The target is the Activator of Hsp90 ATPase homologue 1/2-like C-terminal domain-containing protein from Paenibacillus.

Target sequence: MTIKHEIFIEKELDLVWRAWTEEDRVKAWLAPAARIEPWEGGKYELYFSPNDQGPTGCRLIKYEQPRALQFEWKGPEIFAETMNQDGDLTMVQVNFKQLEDLTRLSVMHIGWKNTPQGMAARQWHVRTWLQLLDELKAELESKESILSRP

Starting minibinder sequence: RRRRRARRRREQYLTQVIDAAEILIEMAKATDDVSSLVKPTKILESDFDAFMAKNNRPDTAGLAATALSKLRRLISIIKAKQ

Modelled complex:
Amino acid sequence: MTIKHEIFIEKELDLVWRAWTEEDRVKAWLAPAARIEPWEGGKYELYFSPNDQGPTGCRLIKYEQPRALQFEWKGPEIFAETMNQDGDLTMVQVNFKQLEDLTRLSVMHIGWKNTPQGMAARQWHVRTWLQLLDELKAELESKESILSRP
Amino acid sequence: RRRRRARRRREQYLTQVIDAAEILIEMAKATDDVSSLVKPTKILESDFDAFMAKNNRPDTAGLAATALSKLRRLISIIKAKQ
Repeated sequence: MTIKHEIFIEKELDLVWRAWTEEDRVKAWLAPAARIEPWEGGKYELYFSPNDQGPTGCRLIKYEQPRALQFEWKGPEIFAETMNQDGDLTMVQVNFKQLEDLTRLSVMHIGWKNTPQGMAARQWHVRTWLQLLDELKAELESKESILSRP
Repeated sequence: RRRRRARRRREQYLTQVIDAAEILIEMAKATDDVSSLVKPTKILESDFDAFMAKNNRPDTAGLAATALSKLRRLISIIKAKQ
């Protein structure tokens, strides 16, 4: 009932952390638009459509710079009935650890309903997280990306 | 650049549509009762159509064709079981 991915990025910990916590950096890989208040209880709102309206209401539950981040997640409209109702929000936990020349990044995504619709939503997010994390790694390791610059 | 980032966003979206359609196809094939799949399918179709109205570019035409093909297959399976 949990999504768990682990990747290793050839980039210093602080830049990997900033890729998740600064609006301009988040917009390069995670979502086209975002509103982020970088403190515990602050906004962590991601917008996947240019026509998204109004705040998503998603918040940072844990903000332990530079090692741990936890935030609420709203899924795409196709999965809204299983994911986006009051009390149904899933949670993303991100852990960061510096290992010599690498940052180890661990992503856990929890709170999936044990229904056919919930499992479909989970399966879609497994695929989507792999796509997003592959892009995050490529951007951070690229000399040309905003993500790779202090 | 801005052009490269815009292309990546189109590729990302289209891949996400393909993945959603494939998952919904597998669900539709696995059940005799597709009633719970009708609304998600209409949402996916509407979202894809709106995206393509503004973002149909030659450099992502292959992915767009794949996404459309998967979506049409999904719709066909659902209609056959309604």

All structures and binding effects here are computed rather than measured, so they may be mistaken.

The first variant makes D47→E in the binder's second helix, where the aspartate has no lasting contact with the target. Predicted affinity rises over the starting design. The glutamate just reaches target E77 and I78, so its extra methylene may help, though such faint contact explains little. This variant becomes the reference, the best design so far, on which further mutations are made and judged.

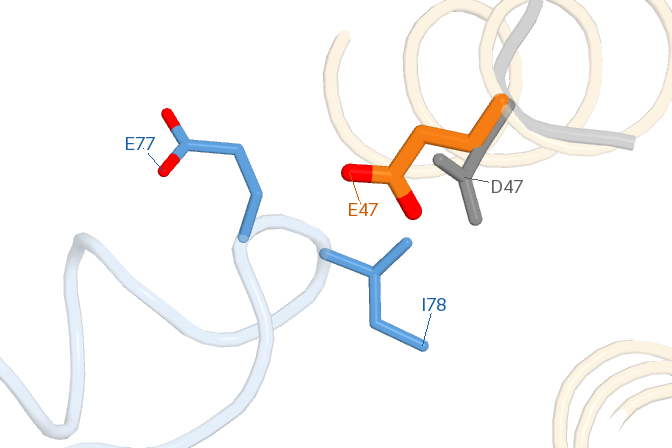
D47→E, with the old side chain in gray, the new one in orange, and target residues E77 and I78 in blue. The close-ups each come from a single predicted structure, whose polar contacts are dashed; the text goes by what most predictions agree on, which may be fewer bonds.

E47→F puts an aromatic ring in place of the glutamate that brushes target E77 and I78. The modelled interaction gets much weaker. The binder can no longer be placed reliably, so its contacts are unknown; a bulky nonpolar ring may suit this spot beside an acidic residue poorly.

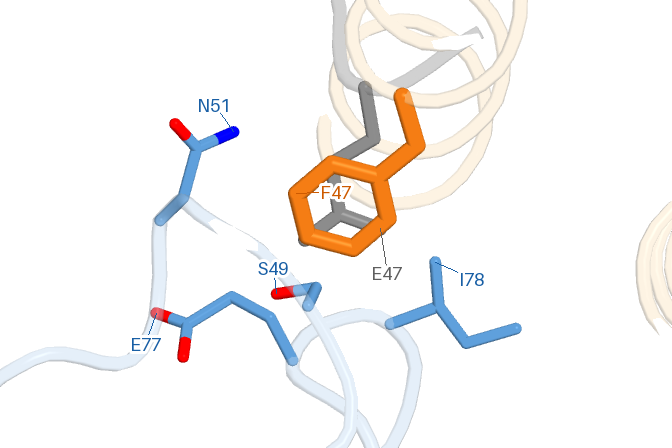
E47→F, shown with target S49, N51, E77 and I78.

In the first helix, T15→L replaces a threonine that only grazes target Q131. This is computed to be strongly unfavorable. Leucine makes the same marginal contact, but its binder neighbors rearrange around Q131: Q12 loses its packing, Q16 loses a hydrogen bond, and D19 gains one. The cost plausibly comes from disturbing this network.

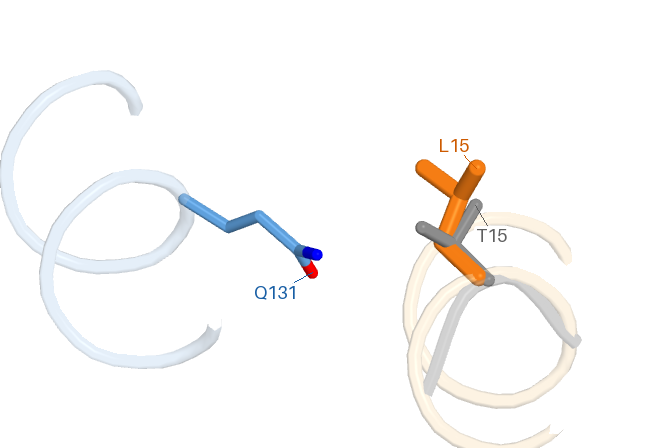
T15→L beside target Q131.

Q16→I changes a residue that lies against target W124, hydrogen-bonds to it through the binder backbone, and also hydrogen-bonds to target Q131. Predicted affinity falls sharply, and no dependable bound arrangement emerges. Isoleucine cannot make a side-chain hydrogen bond, and its branching near the backbone may also fit badly against the tryptophan.

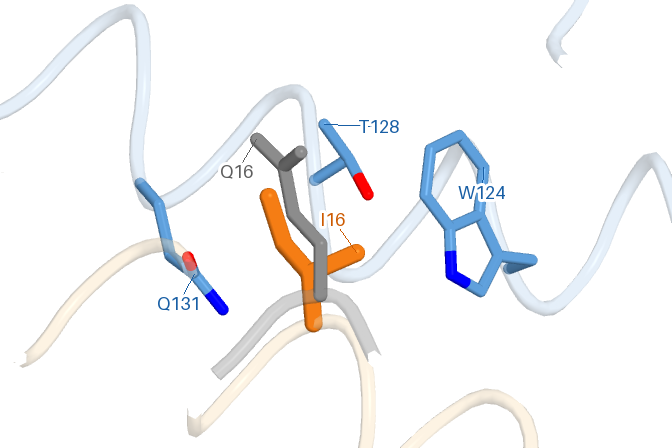
Q16→I with target W124, T128 and Q131.

L44→Y alters a second-helix leucine that rests on target I78. The mutation is predicted to weaken binding greatly, leaving the binder's position uncertain. Tyrosine is longer and carries a polar hydroxyl, and it probably cannot reproduce the compact fit between two aliphatic side chains.

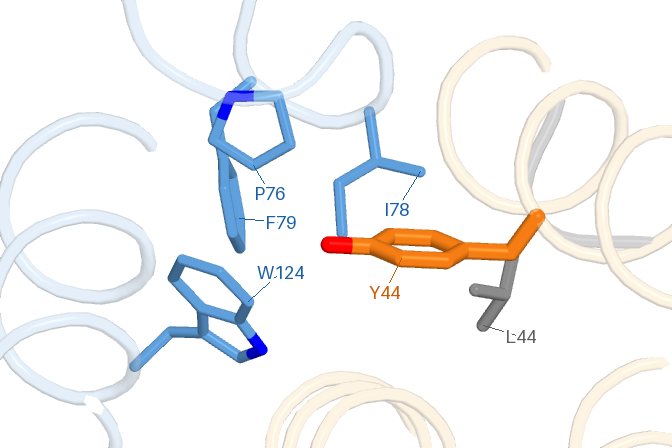
L44→Y laid onto the reference pose, with target P76, I78, F79 and W124.

E47→S shortens the side chain that skims target E77 and I78 and removes its charge. The modelled interaction becomes far weaker. Serine makes no persistent contact, and binder L44 loses its packing with target I78, while binder Q12 and Q16 lose their packing and hydrogen bond with target Q131. Since glutamate outperforms aspartate, serine and phenylalanine, length combined with polarity may help seat the binder.

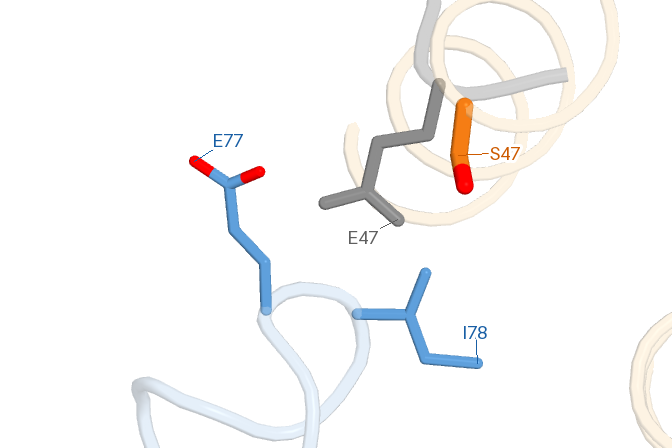
E47→S near target E77 and I78.

A20→L enlarges a first-helix alanine in light contact with target I78 and W124. The change is computed to be highly unfavorable. No trustworthy complex is obtained, but a likely explanation is that the gap between these target residues has room for little more than a methyl group.

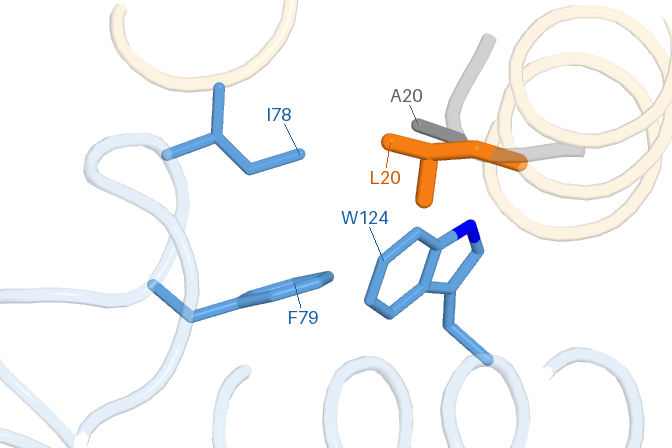
A20→L with target I78, F79 and W124.

A20→Y offers an aromatic ring at the same site, where alanine lightly meets target I78 and W124. Predicted affinity drops steeply, and the binding geometry is unresolved. Any benefit of a ring near the tryptophan is presumably outweighed by crowding.

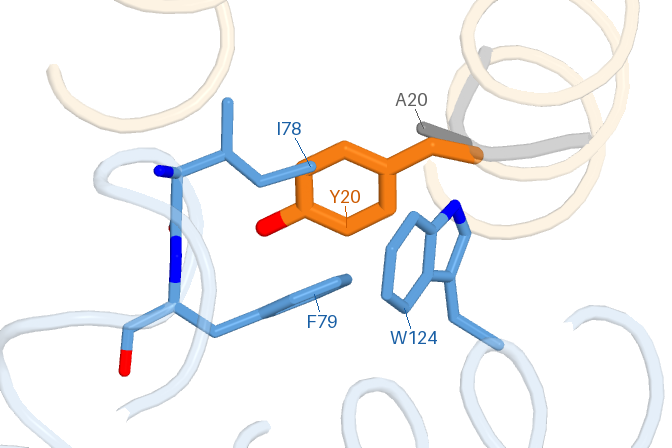
A20→Y superimposed on the reference pose, with target I78, F79 and W124.

The next variant combines R4→L + Q12→M + I23→Y. In the reference, R4 forms a salt bridge with target E144, Q12 leans on target Q131, and I23 nestles among target A120, Q123, W124 and R127. Together the mutations are predicted to weaken binding severely, with no reliable placement of the binder. Leucine cannot keep the salt bridge, methionine removes a polar amide, and tyrosine may overfill its site, but their effects cannot be separated.

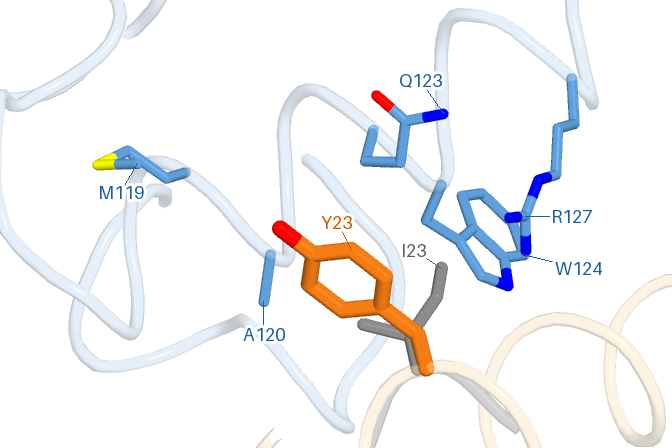
I23→Y with target M119, A120, Q123, W124 and R127.

I43→R introduces a positive charge where a second-helix isoleucine sits against target E77 and I78. Predicted affinity falls a long way. Arginine keeps both contacts and adds a hydrogen bond to the E77 backbone. On the other helix, however, binder Q12 and Q16 give up their interactions with target Q131, and binder T15 and D19 engage it instead. The local gain may come at the price of shifting the whole binder.

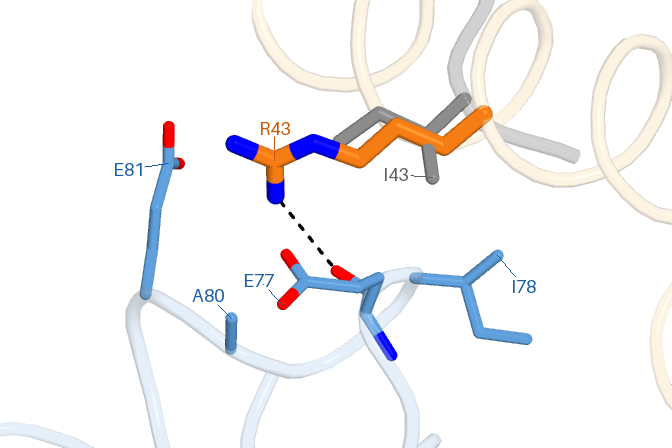
I43→R with target E77, I78, A80 and E81.

A20→T makes a modest enlargement of the alanine next to target I78 and W124. The modelled interaction is much weaker, and the binder has no well-defined docking position. Leucine, tyrosine and threonine differ in chemistry but are all larger than alanine, which points to a limit on space.

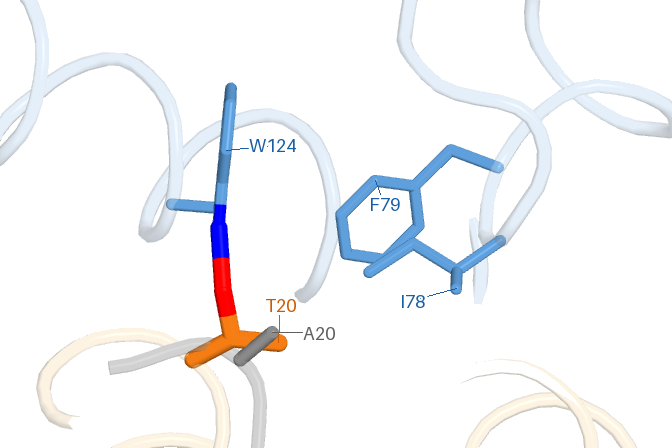
A20→T alongside target I78, F79 and W124.

I43→V trims one carbon from the isoleucine that contacts target E77 and I78. Predicted affinity is essentially unchanged, and the reference keeps isoleucine. Valine touches the same residues, suggesting that a compact, branched hydrophobic side chain is enough here.

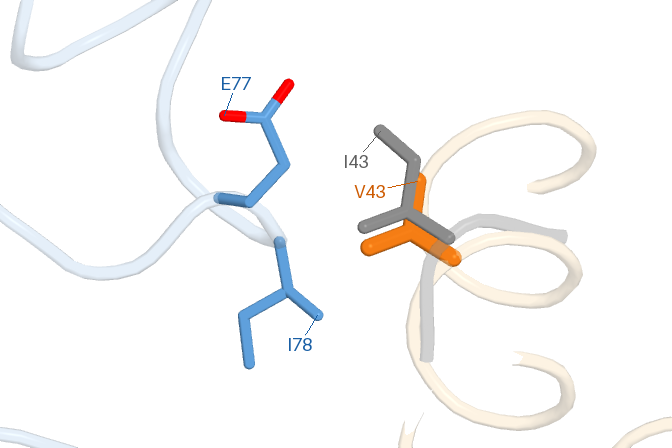
I43→V against target E77 and I78.

D19→W replaces a first-helix aspartate that lies against target R127 and forms a salt bridge with it. This is predicted to strengthen binding, and W19 joins E47 in the reference. The salt bridge is gone, but the indole lies across both R127 and Q131 of the target. Long polar side chains offer surface that a flat ring can cover, which may be worth more here than the charge pair.

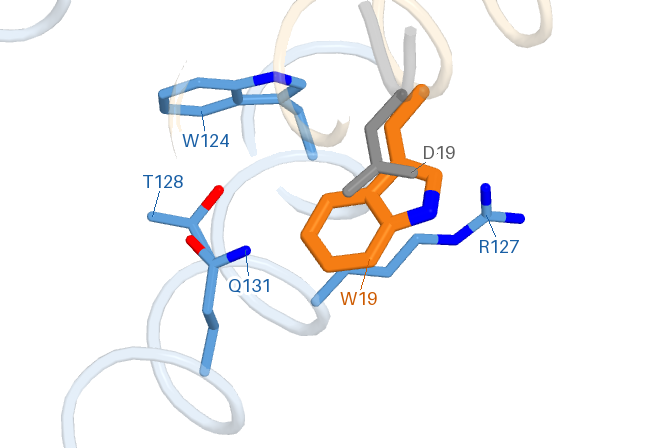
D19→W with target W124, R127, T128 and Q131.

D49→N neutralizes a second-helix aspartate that has no regular partner on the target. The mutation is computed to be about neutral and is not carried forward. Asparagine also stays clear of the target, which probably explains the indifference.

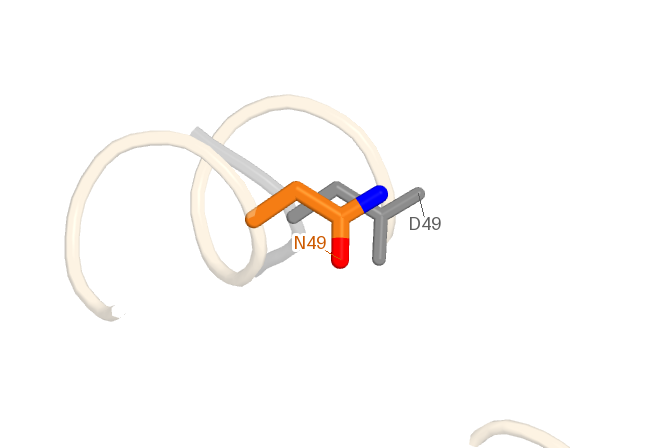
D49→N, with no target residue near enough to be drawn.

R1→S + Q12→R + L24→F changes a loop arginine that fleetingly meets target E144, the glutamine resting on target Q131, and a first-helix leucine with no stable target contact. The modelled interaction gets stronger, and all three mutations enter the reference. S1 remains only loosely near E144. R12 lies along target Q131 and L132, hydrogen-bonds to the backbone of target W29, and forms a salt bridge with target E135, against which binder R8 no longer packs. F24 reaches the target's hydrophobic I78 and F79. Both R12 and F24 are plausible contributors, but no variant isolates either.

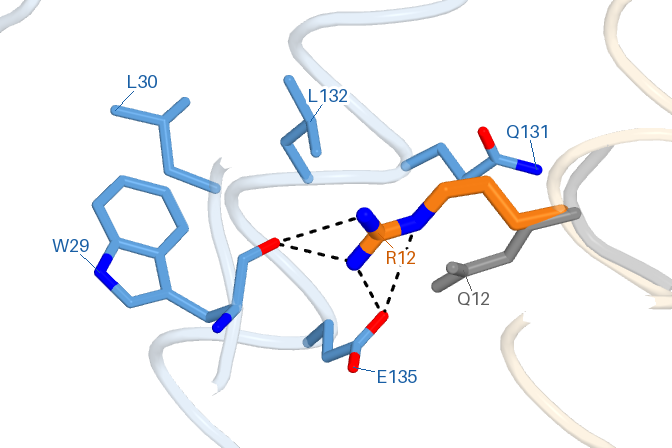
Q12→R with target W29, L30, Q131, L132 and E135.

S1→N changes the binder's N-terminal residue, which has only glancing contact with target E144. Predicted affinity holds about level, so serine stays. Asparagine has no consistent target contact, suggesting that this position contributes little.

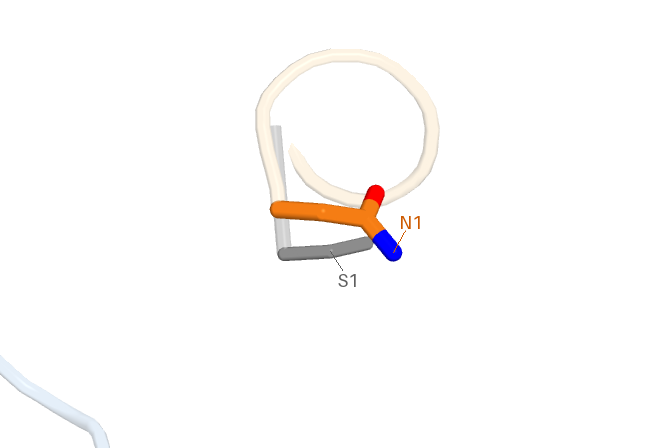
S1→N, with no target residue within drawing range.

The best design overall carries R1→S + Q12→R + D19→W + L24→F + D47→E. Its interface is modelled with confidence, and it is predicted to bind far more strongly than the starting design.

Final sequence: SRRRRARRRRERYLTQVIWAAEIFIEMAKATDDVSSLVKPTKILESEFDAFMAKNNRPDTAGLAATALSKLRRLISIIKAKQ

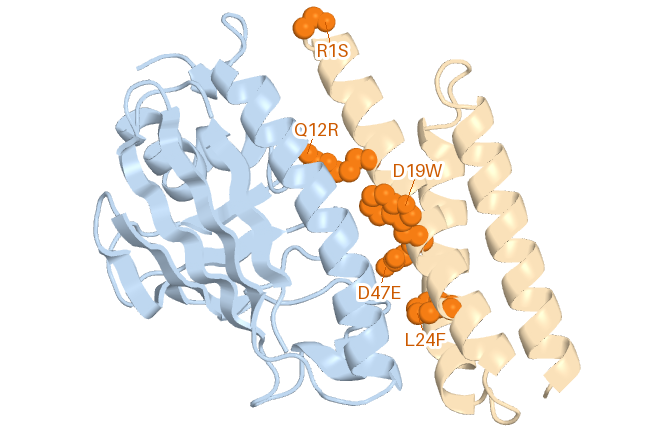
The whole final complex, with the target in pale blue, the binder in pale orange, and side chains that differ from the start as orange spheres.

The predictions favor a binder whose first helix follows the target's helical surface around W124, R127 and Q131. On the binder, this means glutamine at 16 for packing and hydrogen bonding, a broad aromatic ring at 19, and a small alanine at 20. Aliphatic I23 and M27 extend the contact toward target A120 and P116. Arginine at 12 and phenylalanine at 24, favored as part of a combined change, add a charge pair with target E135 and cover the target loop at I78 and F79.

On the second helix, the predictions favor isoleucine or valine at 43, leucine at 44 and glutamate at 47, all near target I78. Salt bridges surround this core in the model, joining binder R4 to target E144, R8 to target E135 and E139, E22 to target R127, and K39 to target E81, though none is tested alone. Binder positions 1 and 49 appear tolerant of the polar swaps tried.

The predictions argue against enlarging binder position 20, placing aromatic rings at 44 or 47, shortening 47, or putting arginine at 43, leucine at 15 or isoleucine at 16. They favor added bulk only where there appears to be room for it and the existing contacts with target Q131 and I78 can be kept.